The starting design is an antibody Fv that sits against the strands and adjoining loops of S-protein homolog 6 from Arabidopsis thaliana. All structures and outcomes here are computed predictions, and none is an experimental measurement.

Target: LQHDGKVFPMKGPLTRVVIYNDNDYLLGVHCKSRDDDHGFHILQKGGLYGWMFYVNFMNSTLYFCGFSQEQVKKGVFDIYKAVRDSSRCRNCTWEAKEDGIYGYGEIPKKNPLFYKWLM

Starting design: VH: QVQLVQSGAEVKKPGASVKVSCKASGYTFTYYSMNWMRQAPGQGLEWMGWIYIPIDKATYADKFQGRVTFTLDTSISTAYMELSRLRSDDTAVYYCARLYTPVLLEEDEEDIWGQGTLVTVSS VL: DVVMTQSPLSLPVTLGQPASISCRSSQSLLDSSGYNDLHWYLQKPGQSPQLLIYLASNRASGVPDRFSGSGSGTDFTLKISRVEAEDVGVYYCMQSLFLPYTFGQGTKLEIK

This is the structural model for those sequences.
Amino acid sequence: LQHDGKVFPMKGPLTRVVIYNDNDYLLGVHCKSRDDDHGFHILQKGGLYGWMFYVNFMNSTLYFCGFSQEQVKKGVFDIYKAVRDSSRCRNCTWEAKEDGIYGYGEIPKKNPLFYKWLM
Amino acid sequence: QVQLVQSGAEVKKPGASVKVSCKASGYTFTYYSMNWMRQAPGQGLEWMGWIYIPIDKATYADKFQGRVTFTLDTSISTAYMELSRLRSDDTAVYYCARLYTPVLLEEDEEDIWGQGTLVTVSS
Amino acid sequence: DVVMTQSPLSLPVTLGQPASISCRSSQSLLDSSGYNDLHWYLQKPGQSPQLLIYLASNRASGVPDRFSGSGSGTDFTLKISRVEAEDVGVYYCMQSLFLPYTFGQGTKLEIK
Repeated sequence: LQHDGKVFPMKGPLTRVVIYNDNDYLLGVHCKSRDDDHGFHILQKGGLYGWMFYVNFMNSTLYFCGFSQEQVKKGVFDIYKAVRDSSRCRNCTWEAKEDGIYGYGEIPKKNPLFYKWLM
Repeated sequence: QVQLVQSGAEVKKPGASVKVSCKASGYTFTYYSMNWMRQAPGQGLEWMGWIYIPIDKATYADKFQGRVTFTLDTSISTAYMELSRLRSDDTAVYYCARLYTPVLLEEDEEDIWGQGTLVTVSS
Repeated sequence: DVVMTQSPLSLPVTLGQPASISCRSSQSLLDSSGYNDLHWYLQKPGQSPQLLIYLASNRASGVPDRFSGSGSGTDFTLKISRVEAEDVGVYYCMQSLFLPYTFGQGTKLEIK
């Protein structure tokens, strides 16, 4: 169940990760970390799936996600990796487009394309 | 205090356009979606679509595709809905809202609704 | 589009008595995480809708415990254990699993 998205002063900032499907097809998404398995989700065009967490102070937080179109795998990618992402975003949006996955945050990269689809 | 404040009532003729504003305060505007709904007099609520603000991407209900545009001015925490080629059956109260969105981890269970903007379309 | 059907559409109730509103969806609202993406709203006269119940059974902040939600899949119920004057208005169920989001027709609760 849900808690509010408020920042807790005694902890590191609350991090939000969102995956947005900008493709005209249904996108399957399955995200995991060491401690969590979020299950399989299907996103319509314009649909999104997200979650929130505190980055551990050891900077070791990792979420990886498998992506598919009609059960055909399109790739497995690190969607949140604290060593890469903790300095770049607290509201980390990933836009799935036809050519790959674009990453956005409060400190944007010049080229937001992080991953090309593997197929 | 978290709130959404909408622009005032409008009277339009068929064929015109209307643009309704929705100004957010009390929360980080750029973290969320903004939803738009409408309610014709004496009728129920109808979802028109949303804009996912962090990447400025709009999704429209098929019924409104081609006539509605959602836009943003993030410098003043304001969302806009523009509806074109108005017909008399577009007469309604238009609402903006930050709707509850379930996520796997801790998130606030609150909705935030604007006060509504009456748009009347008459010849 | 997912059709949300409420009954009754008009609900006159004596103060202090229980009330029950049914909502049925044309498709299952059980998502892959195990939540029912069904929500209840109250629109009091002259006001914007306000969230009462989220994910079928959870009370929103500040909502009195006389309100409860139940159900799963396609059939959902909102109950008010003892109706008070401030409960007057139109109740809507809404689903958020499928795009477009869709609302029920509304149930107008009145004190008789």

Numbering runs sequentially along each chain, without an antibody scheme. At the center of the interface is CDR-H2. Heavy-chain Y52 lies against target V18, Y20, L48 and T93 and hydrogen-bonds to T93. Beside it, heavy-chain W50 covers target L48, heavy-chain I55 nestles among target Y20, T93, E95 and Y104, and heavy-chain K57 forms salt bridges with target D22 and E95. Farther out, heavy-chain Y31 meets target N91 and E106, CDR-H3 rests on target G50 and W51, and the light chain hydrogen-bonds to target F40, H41 and Q44. This is the initial working design, meaning the best so far, from which each trial is made and against which it is judged.

Trial 1 makes heavy-chain I55L/K57H, and predicted binding is far weaker. The antibody can no longer be placed reliably. Leucine branches differently from isoleucine and may fit poorly beside target Y20, while a mostly neutral histidine is an unlikely substitute for lysine at target D22 and E95. Either mutation could be responsible.

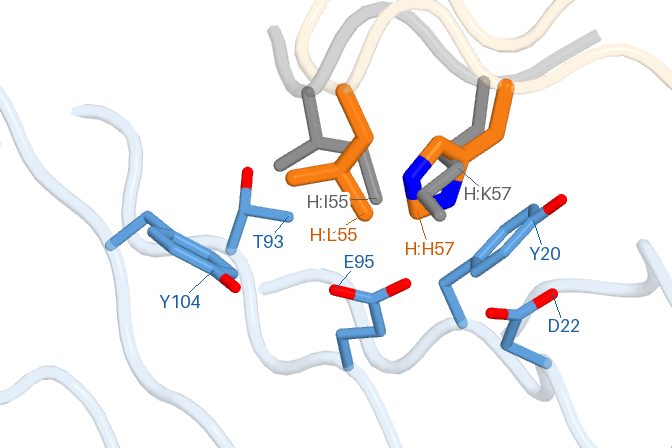
Heavy-chain I55L/K57H with target Y20, D22, T93, E95 and Y104, showing old side chains in gray, new ones in orange and target residues in blue. Here and below, any dashes link polar atoms that lie close in one sampled model; the text counts only contacts that most of the models share.

In trial 2, heavy-chain P102L/E106S is predicted to be harmless, and the working design stays. The new leucine only grazes target L48, and the serine keeps the glutamate's faint contact with target M52. Elsewhere, heavy-chain hydrogen bonds to target R16 and G46 appear as light-chain bonds to target H41 and Q44 disappear, perhaps an even trade.

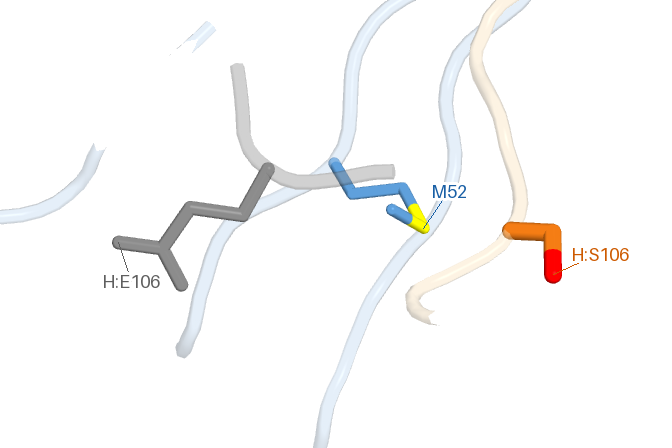
Heavy-chain E106S beside target M52, with the old binder laid onto the new pose.

Trial 3 brings heavy-chain Y52W/D108Y, which leaves predicted affinity about the same and is not kept. In a shifted pose, tryptophan still covers target V18, Y20 and L48 but gives up the tyrosine's packing and hydrogen bond at target T93. Heavy-chain position 108 makes no lasting contact either way. Aromatic coverage may matter more here than the hydroxyl.

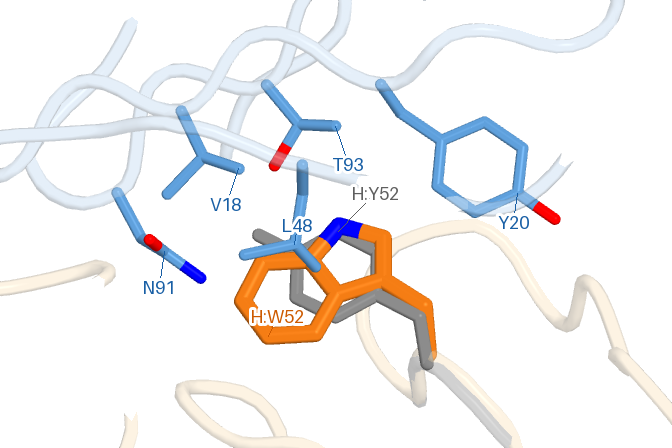
Heavy-chain Y52W with target V18, Y20, L48, N91 and T93.

With heavy-chain Y31S/I55T in trial 4, predicted affinity decreases sharply. No dependable pose remains, so the new contacts are unknown. Serine is probably too short to reach target N91 and E106 as tyrosine does, and threonine offers less nonpolar surface than isoleucine to target Y20 and Y104.

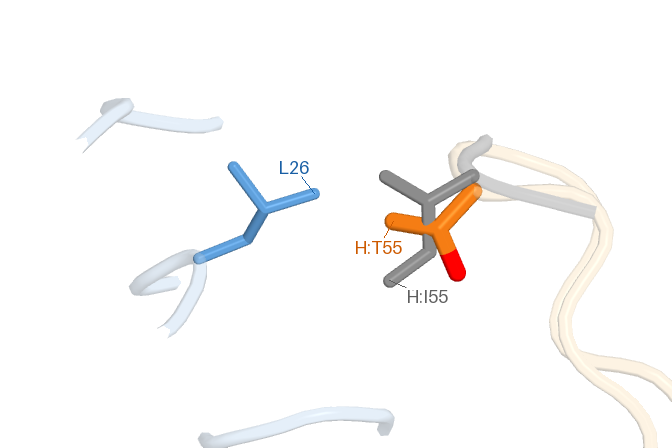
Heavy-chain I55T and target L26, with the old binder overlaid on the new pose.

Trial 5 pairs heavy-chain I55Q with light-chain S32F and is predicted to be very harmful. The placement is again uncertain. Glutamine puts a flexible, polar group where isoleucine packs among target side chains, and phenylalanine lacks the hydroxyl of a serine that hydrogen-bonds to target H41 and the F40 backbone. Their effects cannot be separated.

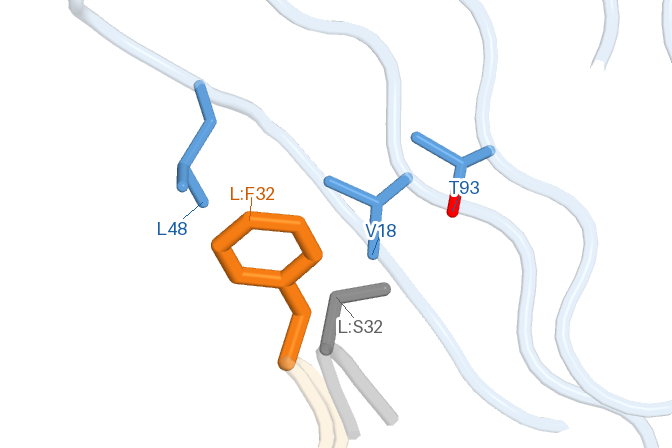
Light-chain S32F and target V18, L48 and T93, with the old binder laid onto the new pose.

Trial 6 tests heavy-chain P54Q alone, and predicted binding is much weaker. Proline only brushes target N91 and T93, whereas glutamine hydrogen-bonds to both. Yet the pose shifts, heavy-chain Y52 leaves target Y20, and light-chain S32 loses its bond to target H41. Proline plausibly holds CDR-H2 in a shape that serves its neighbors, so extra hydrogen bonds need not mean a better fit.

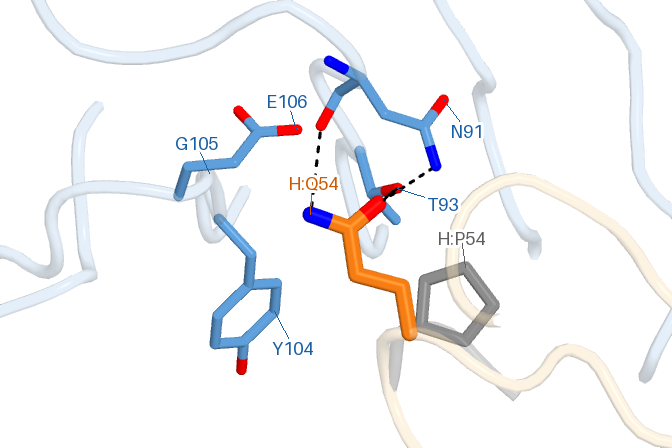
Heavy-chain P54Q near target N91, T93, Y104 and E106.

Heavy-chain L104I, in trial 7, is predicted to be harmless and is not carried forward. The leucine has no stable contact, while the isoleucine, in a shifted pose, lies against target H3, H38 and Y49 and bonds to H3 through its backbone. Heavy-chain K57 also comes close to target K97, and their repulsion may offset those gains.

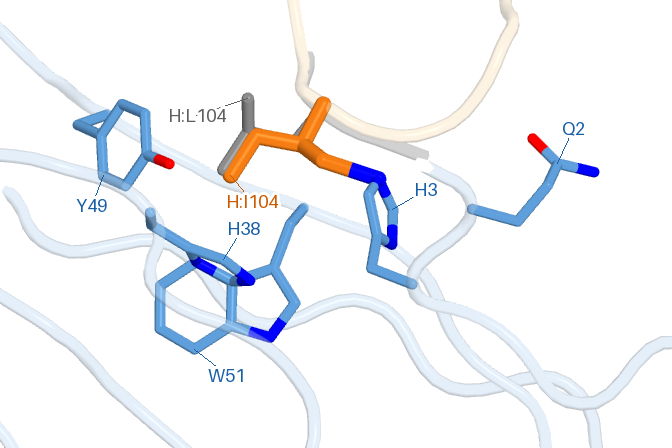
Heavy-chain L104I with target H3, H38, Y49 and W51.

Trial 8 makes heavy-chain V103I/L105A, with little change in predicted affinity, so the working design stands. Isoleucine keeps the valine's contact with target G50 and adds W51, the leucine's former partner, while alanine settles against target M52. Heavy-chain D108 gains a salt bridge to target R16. The loop seems able to redistribute its contacts at little cost.

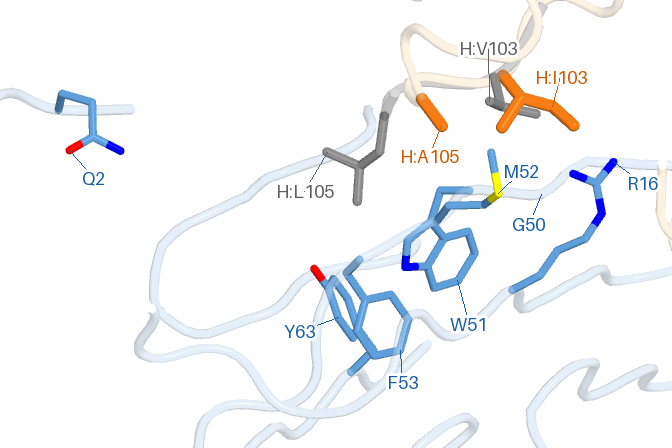
Heavy-chain V103I/L105A with target R16, G50, W51 and M52.

In trial 9, heavy-chain Y31L/P54Y makes predicted binding far weaker. No trustworthy pose emerges. The leucine side chain cannot replace the tyrosine's hydrogen bond to target E106, and a bulky ring supplants the proline beside target N91 and T93. Trial 6 suggests that losing this proline could be enough.

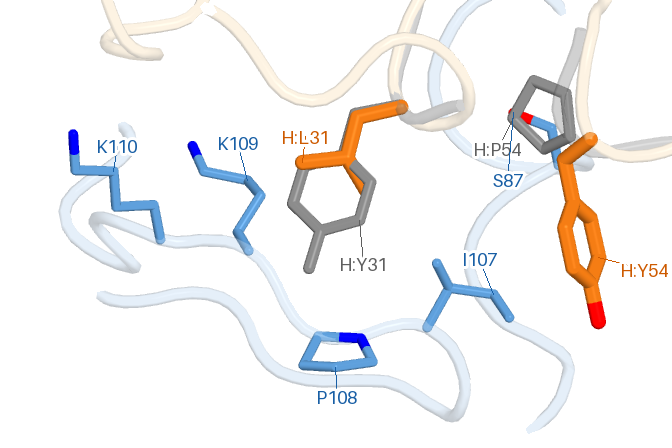
Heavy-chain Y31L/P54Y and target S87, I107, P108, K109 and K110, with the old binder overlaid on the new pose.

Trial 10, heavy-chain I55K/E106Q, is predicted to be strongly harmful. The complex has no well-defined arrangement. The original glutamate only skims target L14 and M52, and its replacement is tolerated in trial 2. Suspicion therefore falls on exchanging the well-packed isoleucine for a long, charged side chain, even with target E95 nearby.

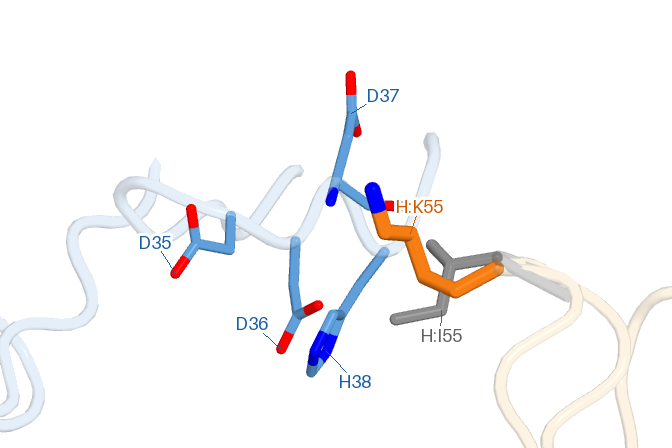
Heavy-chain I55K and target D35, D36, D37 and H38, with the old binder laid onto the new pose.

Trial 11 combines heavy-chain Y31H/Y52N with light-chain S32H/L99T, and predicted affinity decreases steeply. All the replaced residues hydrogen-bond to the target, and without them the pose is unresolved. Asparagine is unlikely to cover target V18, Y20 and L48 as tyrosine does, but no single mutation can be blamed.

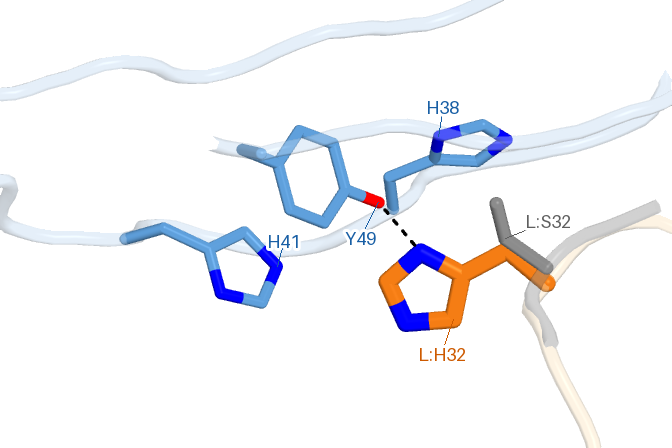
Light-chain S32H and target H38, H41 and Y49, with the old binder overlaid on the new pose.

Trial 12 pairs heavy-chain E106D with light-chain S33D, and predicted binding is stronger, so both enter the working design. The heavy-chain aspartate rests against target M52, which the glutamate hardly reaches. The light-chain aspartate keeps the serine's hydrogen bond to target H41, and a carboxylate may be the better partner for histidine. Heavy-chain Y32 also gains contact with target R16. Either mutation may supply the benefit.

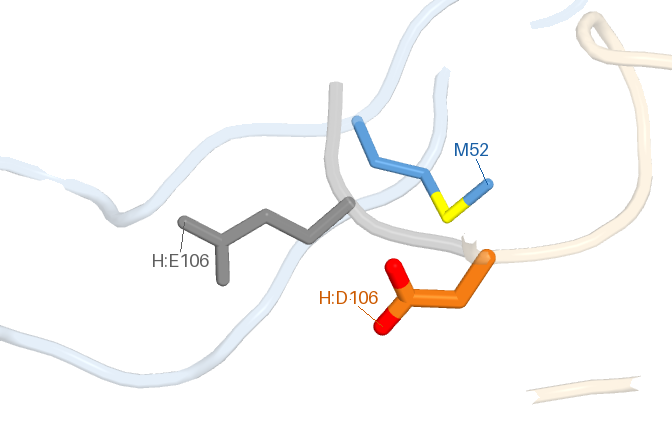
Heavy-chain E106D beside target M52, with the old binder laid onto the new pose.

Trial 13 combines heavy-chain T101D/L105A with light-chain S32G/L99F, and predicted affinity increases, so all four are carried forward. Where light-chain L99 offers a backbone hydrogen bond to target Q44, phenylalanine lies across target Q44, G46 and G47. Glycines leave their backbone exposed, which may suit a flat ring. Light-chain G32 gives up the serine's bonds to target F40 and H41, and the new heavy-chain residues touch the target only lightly. Heavy-chain D106 trades target M52 for a salt bridge with R16. The credit belongs to the set.

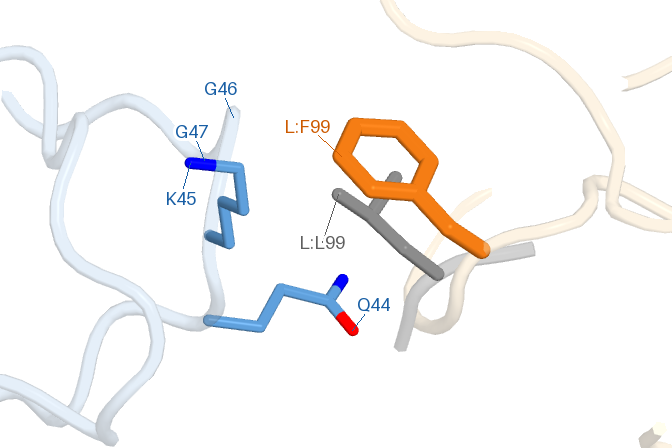
Light-chain L99F with target Q44, K45, G46 and G47.

In trial 14, heavy-chain P102K/L104F is predicted to be harmless but is not adopted. In the working design, heavy-chain L104 now contacts target L48 and bonds through its backbone to target R16. Phenylalanine preserves both interactions and adds packing against target R16 and V18, while the lysine just grazes target M52. The salt bridge from heavy-chain D106 is lost, possibly canceling any gain.

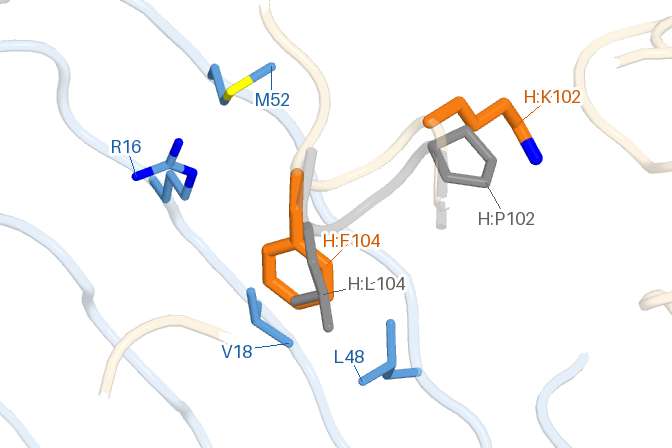
Heavy-chain P102K/L104F with target R16, V18, L48 and M52.

Trial 15 tests heavy-chain L104Y alone, and predicted binding is weaker. Tyrosine leans on target R16 but loses the leucine's backbone bond to it and the contact with target L48. The heavy-chain D106 salt bridge goes too, though that also happens in trial 14 without a net penalty. Since phenylalanine is tolerated there, the added hydroxyl is a likelier problem than the ring.

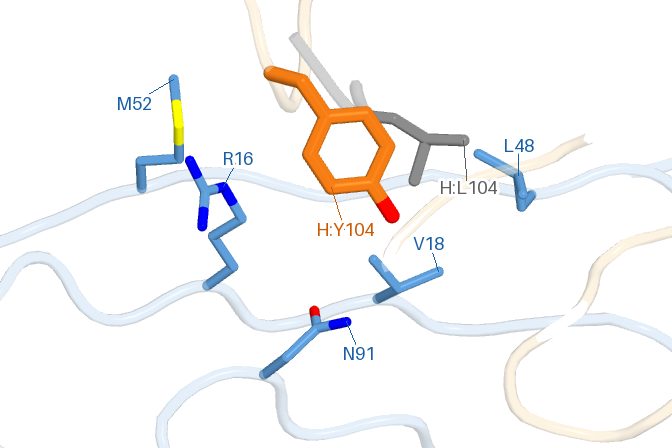
Heavy-chain L104Y with target R16, V18, L48, M52 and N91.

Trial 16 joins heavy-chain Y31S to light-chain F99L and is predicted to be very harmful. Serine retains a backbone bond to target R16 but loses the tyrosine's packing against target N91 and E106 and its hydrogen bond to the latter. Leucine regains the backbone bond to target Q44 and touches G46, but leaves G47 uncovered. The links from heavy-chain D106 to target R16 and from light-chain D33 to target H41 also break. Both lost rings may contribute.

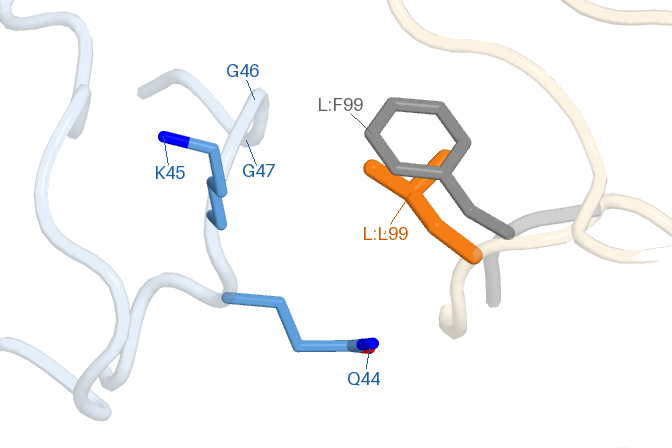
Light-chain F99L with target Q44, K45, G46 and G47.

With heavy-chain P102K alone in trial 17, predicted affinity increases slightly, and the mutation joins the working design. Neither proline nor lysine holds a steady contact with the target, so the contacts do not explain this small gain.

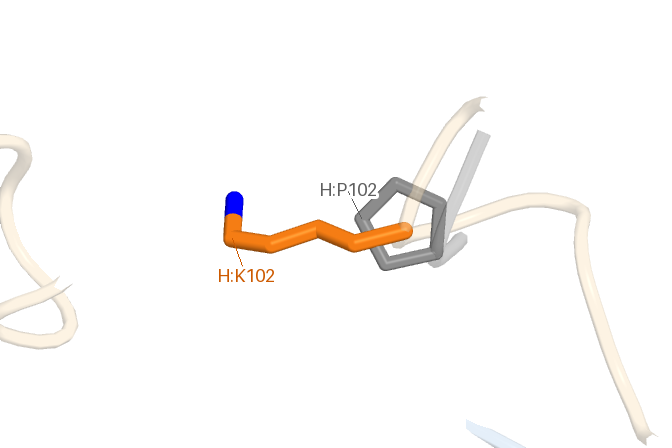
Heavy-chain P102K, with no target residue close enough to be drawn.

Trial 18 pairs heavy-chain Y52F with light-chain F99L, and predicted binding is far weaker. Heavy-chain F52 keeps the tyrosine's packing but cannot hydrogen-bond to target T93. The leucine contacts target Q44 without covering G46 or G47, and light-chain D33 parts from target H41. Losing the T93 bond is tolerated in trial 3, and F99L also figures in trial 16, which points toward the light-chain ring without isolating it.

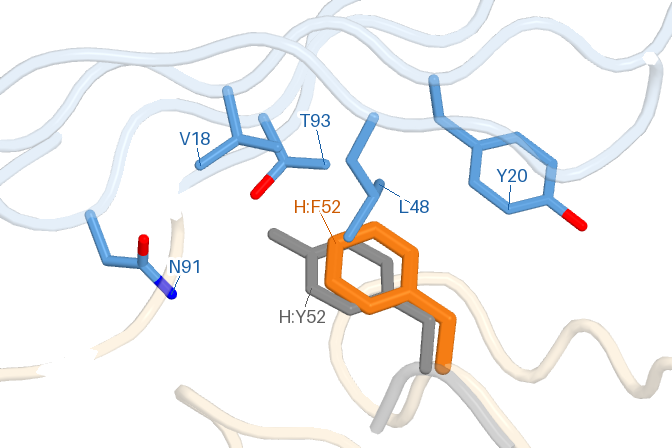
Heavy-chain Y52F with target V18, Y20, L48, N91 and T93.

The best design overall is the working design from trial 17, carrying heavy-chain T101D/P102K/L105A/E106D and light-chain S32G/S33D/L99F. Its predicted binding is far stronger than that of the starting design, and its interface is modelled with confidence.

Final design: VH: QVQLVQSGAEVKKPGASVKVSCKASGYTFTYYSMNWMRQAPGQGLEWMGWIYIPIDKATYADKFQGRVTFTLDTSISTAYMELSRLRSDDTAVYYCARLYDKVLADEDEEDIWGQGTLVTVSS VL: DVVMTQSPLSLPVTLGQPASISCRSSQSLLDGDGYNDLHWYLQKPGQSPQLLIYLASNRASGVPDRFSGSGSGTDFTLKISRVEAEDVGVYYCMQSLFFPYTFGQGTKLEIK

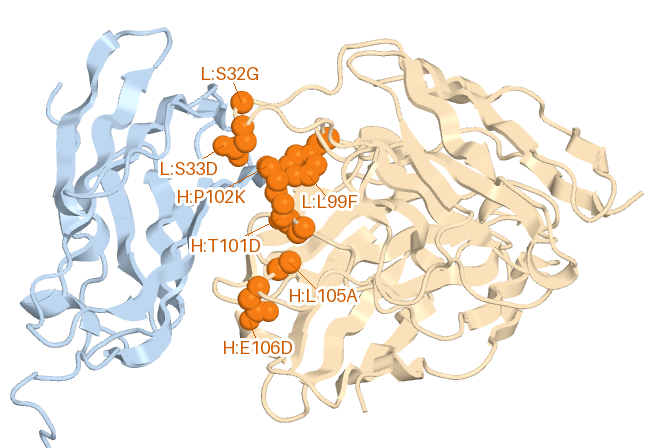
The whole final complex, with the target in pale blue, the binder in pale orange and side chains that differ from the start as orange spheres.

Against this target, the predictions favor an intact CDR-H2: aromatic heavy-chain W50 and Y52 over the patch formed by target V18, Y20 and L48, a rigid heavy-chain P54, a branched, nonpolar heavy-chain I55 beside target Y20 and Y104, and a positive heavy-chain K57 facing target D22 and E95. Around that core they favor heavy-chain Y31 at target N91 and E106, a hydrogen-bond acceptor such as light-chain D33 at target H41, and the flat ring of light-chain F99 across target Q44, G46 and G47. Most of these preferences are inferred from contacts and combined mutations.

CDR-H3 allows more variety, though the predictions favor nonpolar side chains at heavy-chain 103, against target Y49 and G50, and at heavy-chain 104, against target L48 with the backbone bonded to target R16. They argue against tyrosine at heavy-chain 104, against replacing heavy-chain I55, against shrinking the rings at heavy-chain 31 and light-chain 99, and against giving up heavy-chain P54 for extra hydrogen bonds.